# Mutating a nanobody against a CENP-V/GFA domain protein

Our target is a CENP-V/GFA domain-containing protein from Alphaproteobacteria, or possibly just one domain of it. The site we are looking at brings together short stretches of helix and strand with several loops. Our binder is a nanobody of 116 residues.

Here is the target: MTGTCLCGAVSVTIDAKPDFIHDCNCDLCRKSGGAWGYFSASQISTDGSTLSVMRTDKAEPAAEVHSCRSCSATTHFTMAKSFTDKHGPIDMVGVNMRLFSPMDLEGVEVRFPNGRDWSGDGAFEYRRPAITIGDDIGW

And here is the starting nanobody: EVQLVESGGGLVQAGGSLGLSCSASGLDFSRYDMGWYRQAPGKQREFVARISKRGRAYYADTVKGRFTISRDNAKNTVYLQMNSLKPEDTAVYYCSSFKIIGEYYWGQGTLVTVSS

A model of the two together, with the target as the first chain:
């Protein structure tokens, strides 16, 4: 299935629905508008030119966020070099699931991590119960 | 509850060898990347080795050729074979598991001391 930015210049193709979506409340996620499905690099392909940036409000960011150069839509993140230098190579890409139609995401669980209070290490806590995308419950 | 329990640490002479193991419980082990990190006194925790859920190994430059990481998914266990040990390898060694951001875990650590 394929999600696109607003203008159509960047597309992200995934081979299957994600196991779940993280709708995190940290400043990076709130300000970028990203809500993440997680994939290995072999499960996705991207087409089009993106701008990538690192968050500047933390000393050791984990993610490098990509957006469309033309319309600014957040498309995906890759693991930041500073993180993989410290933790070793990690085969993970976060795809902004807002690029996809809710119809394509039917049955997918959305989880709401409290990323604002997360230390940057260990497991998330969640700020509210998960929902499942469906006919009666939009996301 | 996820638990990672390291074992095999101890005192060894320079040039010697040690095998570490880490038993994991409370997680679907085959879906996690597993790793080893170490922290020497007064230093930050640093990467040593990682083995992906598909079995591909990665090493810090300082340990390449001397250390070997392996995993046994049937036993929920990751191993670190350390050969040609140097005094600089002295540290607390931590097991880690990683699936996604916000789903990674650490063990309590096991002390390795390499005497000159």
């Amino acid at each position: 299935m394929t999600g696109t930015c607003l203008c159509g210049a960047v597309s992200v193709t995934i081979d299957a629905k994600p196991d779940f979506i993280h709708d995190c409340n940290c400043d990076l996620c709130r300000k970028s508008g990203g809500a993440w499905g997680y994939f290995s690099a072999s499960q996705i392909s991207t087409d089009g030119s993106t701008l990538s940036v690192m968050r500047t409000d933390k000393a050791e960011p984990a993610a490098e966020v990509h957006s469309c150069r033309s319309c600014s839509a957040t498309t995906h993140f890759t693991m930041a070099k500073s993180f993989t230098d410290k933790h070793g190579p990690i085969d993970m890409v976060g795809v902004n699931m807002r690029l996809f139609s809710p119809m394509d995401l039917e049955g997918v669980e959305v989880r709401f991590p409290n990323g604002r209070d997360w230390s940057g290490d260990g497991a998330f806590e969640y700020r509210r119960p998960a929902i499942t995308i469906g006919d009666d419950i939009g996301w | 509850e996820v638990q990672l329990v390291e074992s095999g640490g101890g005192l060894v002479q320079a040039g010697g060898s040690l095998g570490l193991s880490c038993s994991a419980s409370g997680l679907d082990f085959s879906r996690y990347d597993m790793g080893w990190y170490r922290q020497a006194p007064g230093k930050q925790r640093e990467f040593v080795a990682r083995i992906s859920k598909r079995g591909r190994a990665y090493y810090a430059d300082t340990v390449k050729g001397r250390f070997t990481i392996s995993r046994d998914n049937a036993k929920n266990t990751v191993y670190l074979q350390m050969n040609s040990l140097k005094p600089e390898d002295t540290a607390v060694y931590y097991c880690s598991s990683f699936k996604i951001i916000g789903e990674y875990y650490w063990g309590q650590g096991t002390l390795v001391t390499v005497s000159s």

Nothing here is measured: every structure and every effect is a prediction. We number residues sequentially along each chain, without an antibody numbering scheme.

On the target, the strands contribute Y38, F39 and M79, and the helices A41 to Q43, F83 and H87. The loops include G88 to M92 and G120 to F124.

The starting nanobody cannot be placed on the target with confidence. Each candidate is made from the best design so far and compared with it, and every mutation is in the nanobody.

## Y58I and E103W

When Y58I and E103W are introduced, the predicted complex is weaker. We trade a CDR2 tyrosine for a branched aliphatic residue, and a CDR3 acid for a large aromatic one. Neither version has a reliable pose, so contacts cannot tell us why, and we keep the starting design.

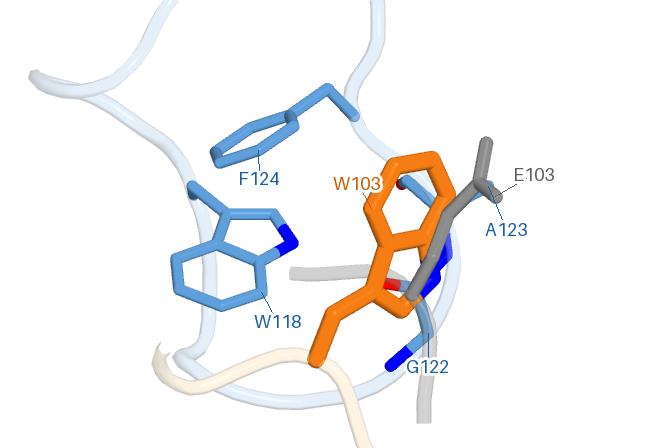
E103W near target W118, A123 and F124, with the old binder laid onto the new pose; in the close-ups, old side chains are gray, new ones orange and target residues blue. Throughout, dashed lines are the polar contacts of just the one model drawn; only those that persist from model to model count as bonds in the text.

## Y58W, I101Y and Y104Q

Judged against the best design so far, Y58W, I101Y and Y104Q give diminished predicted binding. Position 58 gets a larger ring, while CDR3 gains a ring at 101 and loses one at 104. The placement stays uncertain, and we set all three aside.

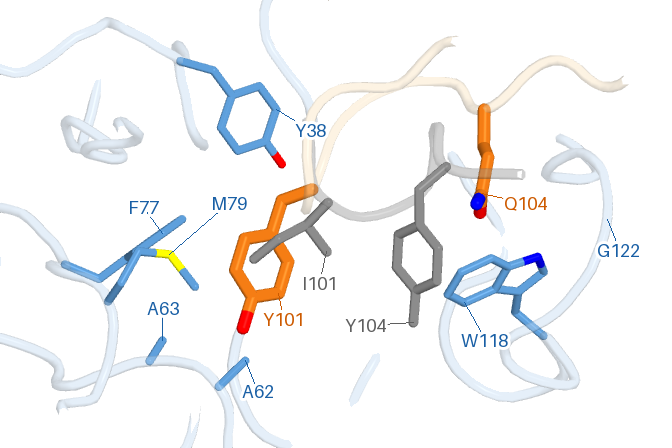
I101Y and Y104Q, with target Y38, F77, M79 and W118.

## F98L, G102V and Y104V

F98L, G102V and Y104V on this target: a probable impairment, by prediction. Two CDR3 rings become aliphatic, and a glycine becomes a valine, which generally restricts a backbone. With no dependable pose we cannot single out a cause, so we keep none of them.

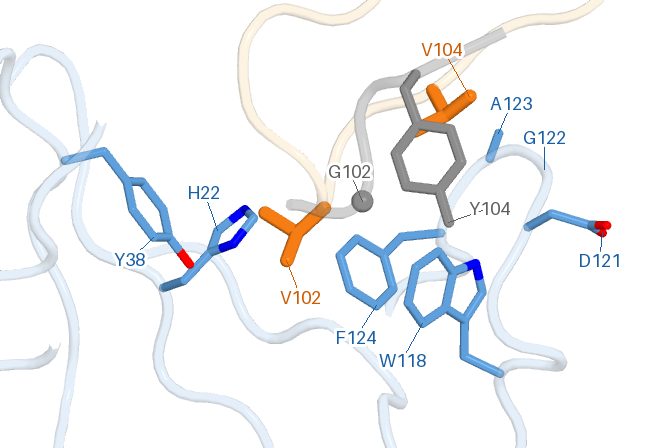
Y104V and G102V, with target H22, Y38, W118 and F124.

## Y58D and Y104Q

Next we have Y58D with Y104Q, predicted to be probably looser than the best design so far. Two tyrosines give way to smaller polar residues, one of them charged. That removes aromatic surface, though there is no trustworthy interface to show whether it matters. We stay with the start.

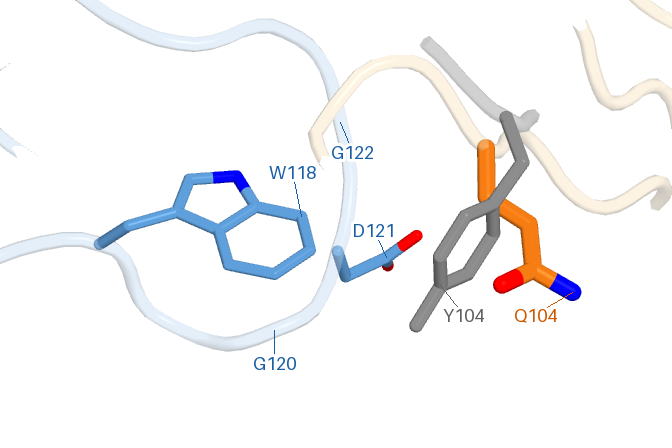
Y104Q, with target W118, G120, D121 and G122.

## R50F and G102N

R50F and G102N appear to impair modelled binding. CDR2 exchanges a positive charge for a hydrophobic ring, and the CDR3 glycine acquires an amide side chain. The pose is unresolved before and after, and we drop the pair.

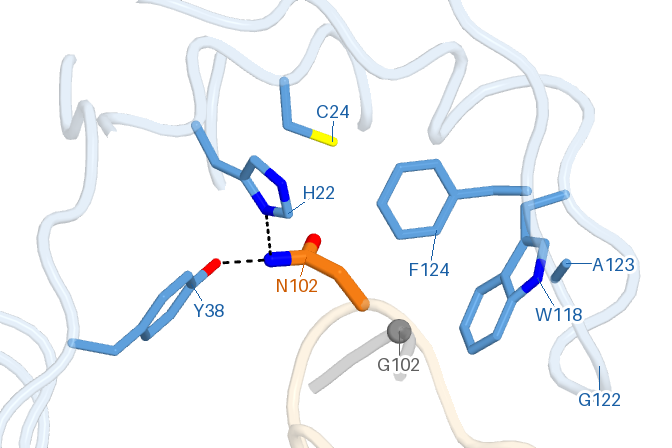
G102N, with target H22, Y38, W118 and F124.

## R50T, K99R and E103R

When we introduce R50T, K99R and E103R, the computed complex is weaker. This shortens the CDR2 side chain at 50 and makes CDR3 more positive by reversing the charge at 103. The new charge distribution brings no convincing placement, so the start stands.

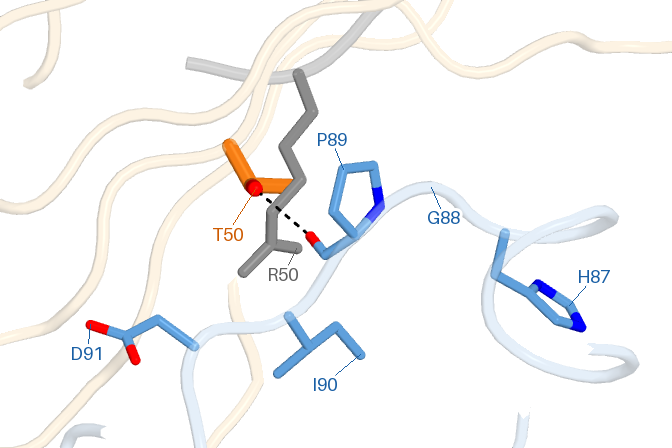
R50T, with the target stretch from H87 to D91.

## R54W

Against the best design so far, R54W gives diminished predicted binding. Here a single flexible, charged side chain in CDR2 becomes a broad, rigid ring system. We can attribute the decline to this mutation in this background, but we have no reliable contacts to explain it. We leave it out.

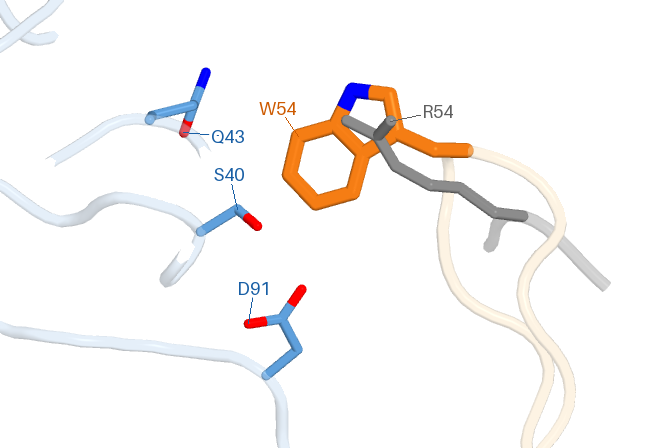
R54W, with target S40, Q43 and D91.

## E103Q, Y104D and Y105N

For E103Q, Y104D and Y105N, the prediction is a probable impairment. The negative charge moves one place along CDR3, and two neighboring rings disappear. This more polar loop leaves the pose in doubt, and we discard it.

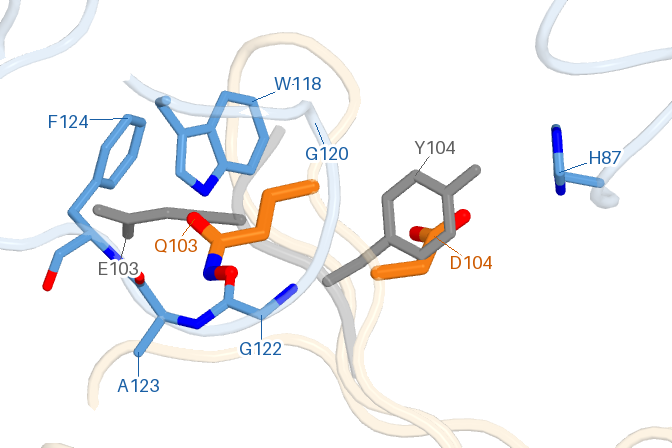
Y104D and E103Q, with target H87, W118 and F124 and the old binder laid onto the new pose.

## R54Y, F98M and I101T

Now take R54Y, F98M and I101T, which are probably looser in the model than the best design so far. CDR2 gains a ring, while CDR3 gets a flexible methionine and a small polar threonine. Again there are no dependable contacts to read, and we keep the start.

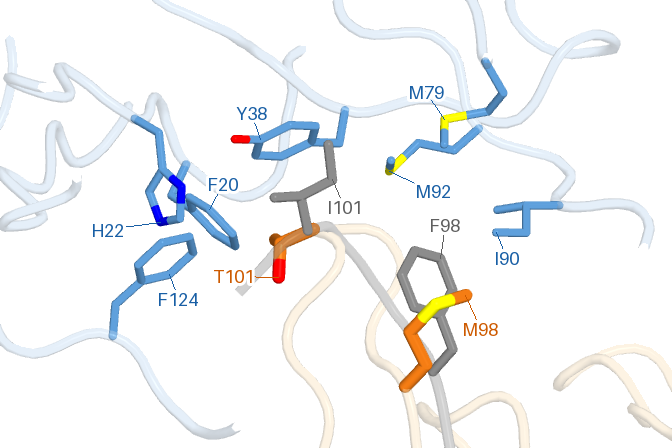
I101T and F98M, with target F20, Y38, I90 and M92.

## R31E and Y104F

R31E and Y104F appear to improve predicted binding, and we now get a pose we can interpret. In CDR3, the nanobody's F104 rests against target F83 and H87, and its backbone hydrogen bonds to the backbone of target G122. Losing the tyrosine hydroxyl may suit those aromatic neighbors.

In CDR1, the new E31 sits near target D19, a pairing of like charges that we would normally count as a cost. The mutations arrive together, so neither gets sole credit, and we carry both forward.

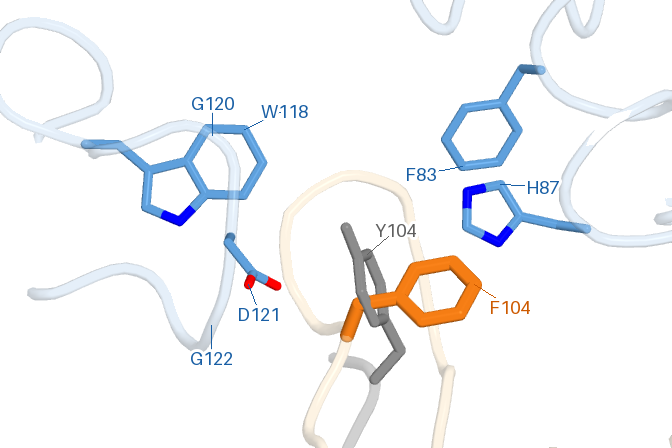
Y104F, with target F83, H87, W118 and G122.

## I100P and E103L

With I100P and E103L introduced, the predicted complex is weaker and the pose becomes uncertain. Before the change, the nanobody's I100 nestles against target F20, Y38 and M92, while its E103 only grazes target G122 and Y126. Proline may give up that hydrophobic contact or distort CDR3, although we cannot clear the leucine. Both are dropped.

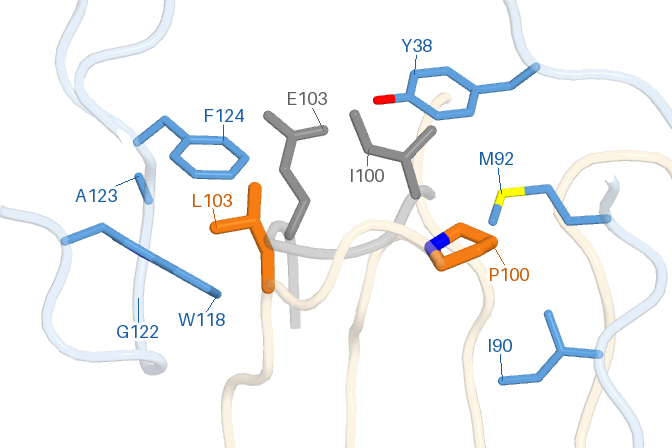
I100P and E103L, with target Y38, M92, G122 and F124.

## R50L and R54K

Compared with the best design so far, R50L and R54K give diminished predicted binding, with no reliable placement. The nanobody's R50 lies along target G88, P89 and I90 and hydrogen bonds to the backbone of target H87 and P89. Its R54 merely brushes target S40. A leucine side chain cannot make those hydrogen bonds, so I suspect R50L more, but this candidate does not separate the two. We retain both arginines.

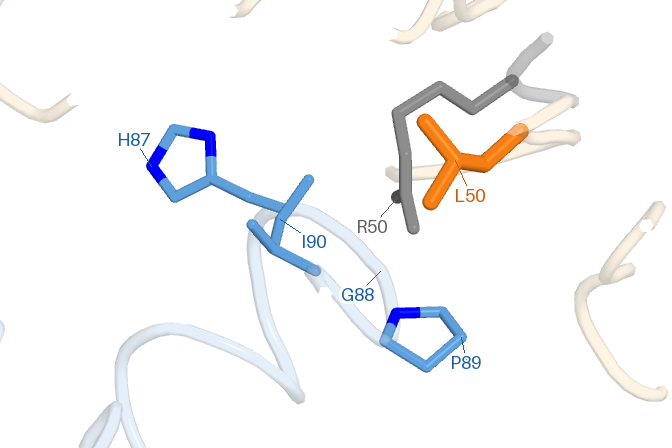
R50L, with target H87, G88, P89 and I90.

## I101E, G102R and E103R

I101E, G102R and E103R: a probable impairment in the model, and the pose is lost. The nanobody's I101 starts out among target A62, F77, M79 and M92, a hydrophobic setting likely to be costly for glutamate. Its G102 makes a backbone hydrogen bond with target F124, which a bulky arginine could disturb, while its E103 makes only slight contact. We take none of these forward.

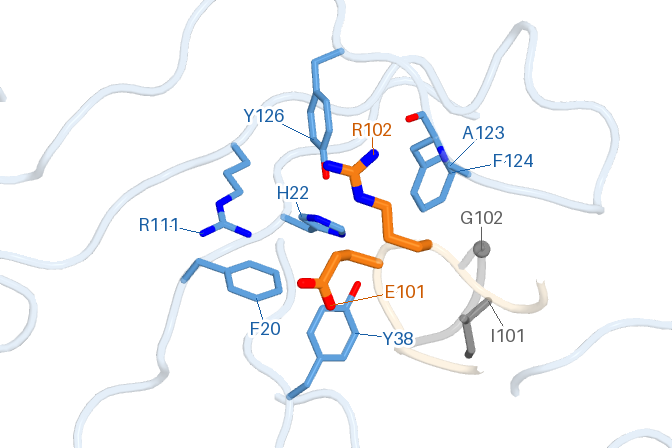
I101E and G102R laid onto the earlier design's pose, with target F20, H22, Y38 and F124.

## R54W, Y58F and I100L

Now consider R54W, Y58F and I100L, predicted to be probably far tighter than the best design so far. Where the nanobody's R54 only skims target S40, W54 spreads across target Y38, F39, S40 and D91. Its F58 keeps the tyrosine's contact with target P89 and adds D91. Its L100 still meets target Y38, but exchanges target F20 and M92 for F124.

The whole pose shifts, too. The nanobody's F47 gains contact with target P89, and its S52 now touches and hydrogen bonds to target D91. In exchange, its Y37 loses a hydrogen bond to target H87, its R50 leaves target I90, and its F98 leaves target M92.

Remember that R54W alone scores against us in the starting design. Its value seems to depend on the surrounding sequence, and we cannot divide the gain among these three mutations. All three go forward.

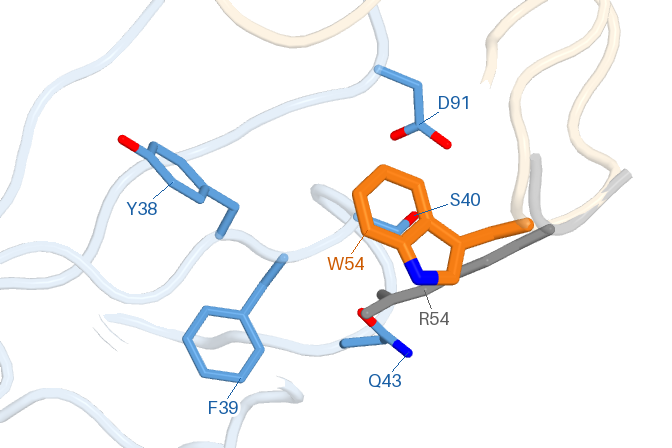
R54W, with target Y38, F39, S40, Q43 and D91 and the old binder laid onto the new pose.

## F98L

F98L appears to improve computed binding. Both phenylalanine and leucine at this CDR3 position lean on target I90, so the contacts do not explain the gain. Perhaps the smaller side chain fits there more comfortably. We saw F98L fare worse alongside G102V and Y104V, but here it is isolated, and we keep it.

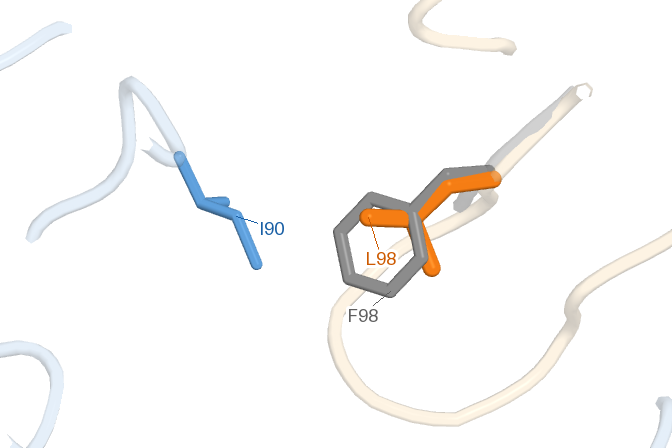
F98L beside target I90.

## W54T

When W54T is introduced, the predicted complex is far weaker, and we can no longer trust the pose. In the best design so far, the nanobody's W54 covers target Y38, F39, S40, Q43 and D91. Threonine is presumably too small to span that surface. This single change is good evidence that the modelled interface now depends on the tryptophan, so W54 stays.

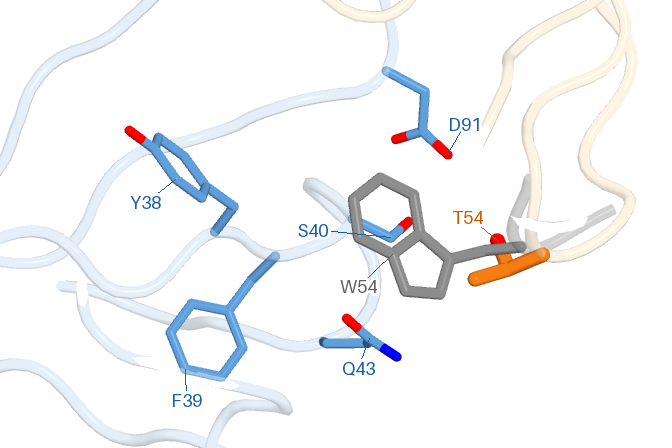
W54T laid onto the earlier design's pose, with target Y38, F39, S40, Q43 and D91.

## K53M, L100V and I101M

Judged against the best design so far, K53M, L100V and I101M give greatly diminished predicted binding. Position 53 in CDR2 only exchanges a glancing contact with target D19 for one with target M92. In CDR3, valine at 100 meets target M92 in place of Y38 and F124, and methionine at 101 meets target A63 and F77 in place of A62 and M92.

Elsewhere, the nanobody's E31 gains contact with target F20 and a salt bridge to target R111, and its R50 regains target I90. But its S52 and W54 both lose target D91, including the serine's hydrogen bond. Those losses, with the rearranged CDR3 contacts, plausibly outweigh the gains. We keep none of the three.

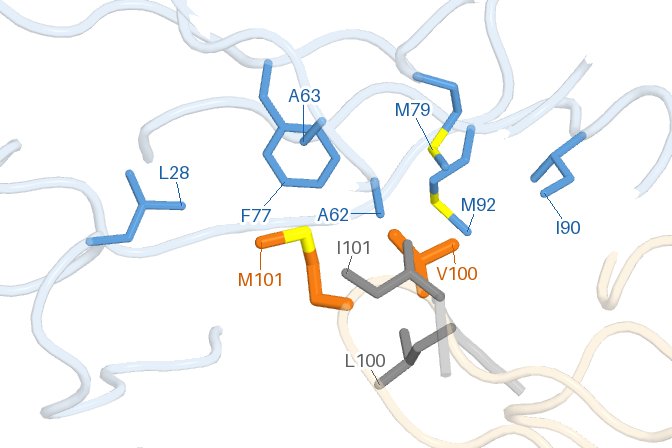
I101M and L100V, with target A62, A63, F77 and M92.

## The resulting design

Our best design overall is the one we reach with F98L. It carries R31E, R54W, Y58F, F98L, I100L and Y104F, has a confidently modelled interface, and is predicted to bind far better than the start.

Here is its sequence: EVQLVESGGGLVQAGGSLGLSCSASGLDFSEYDMGWYRQAPGKQREFVARISKWGRAFYADTVKGRFTISRDNAKNTVYLQMNSLKPEDTAVYYCSSLKLIGEFYWGQGTLVTVSS

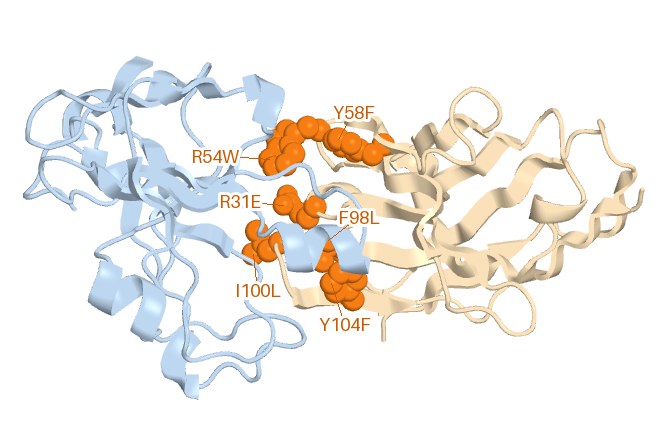
The whole final complex, with the target pale blue, the binder pale orange and the side chains that differ from the start as orange spheres.

## What this target wants from a binder

In CDR2, the predictions favor a broad aromatic side chain at 54, where tryptophan covers the target from Y38 to S40 and reaches Q43 and D91, provided the rest of the binder supports that pose. Around target D91 they favor polar partners: a hydrogen bond from the nanobody's S52 and a salt bridge from its R56, with its F58 resting against target P89 and D91.

Along the target's H87 to P89 stretch, the favored design offers hydrogen bond donors to the backbone, through the nanobody's R50 and framework Y37. Its framework F47 adds aromatic contact there.

In CDR3, the predictions favor hydrophobic side chains of particular shapes: L98 against target I90, L100 against target Y38 and F124, I101 against target A62 and M92, and F104 against target H87. Between them, the nanobody's G102 makes a backbone hydrogen bond to target G122, and its E103 lies against target G122 and A123.

What the predictions most clearly disfavor is shrinking W54 to threonine. With less certainty, because these mutations come in groups, they argue against replacing R50 or G102, putting proline or valine at 100, putting a charge at 101, or giving up the ring at 104. And they do not favor a new salt bridge that comes with the loss of the contacts around target D91.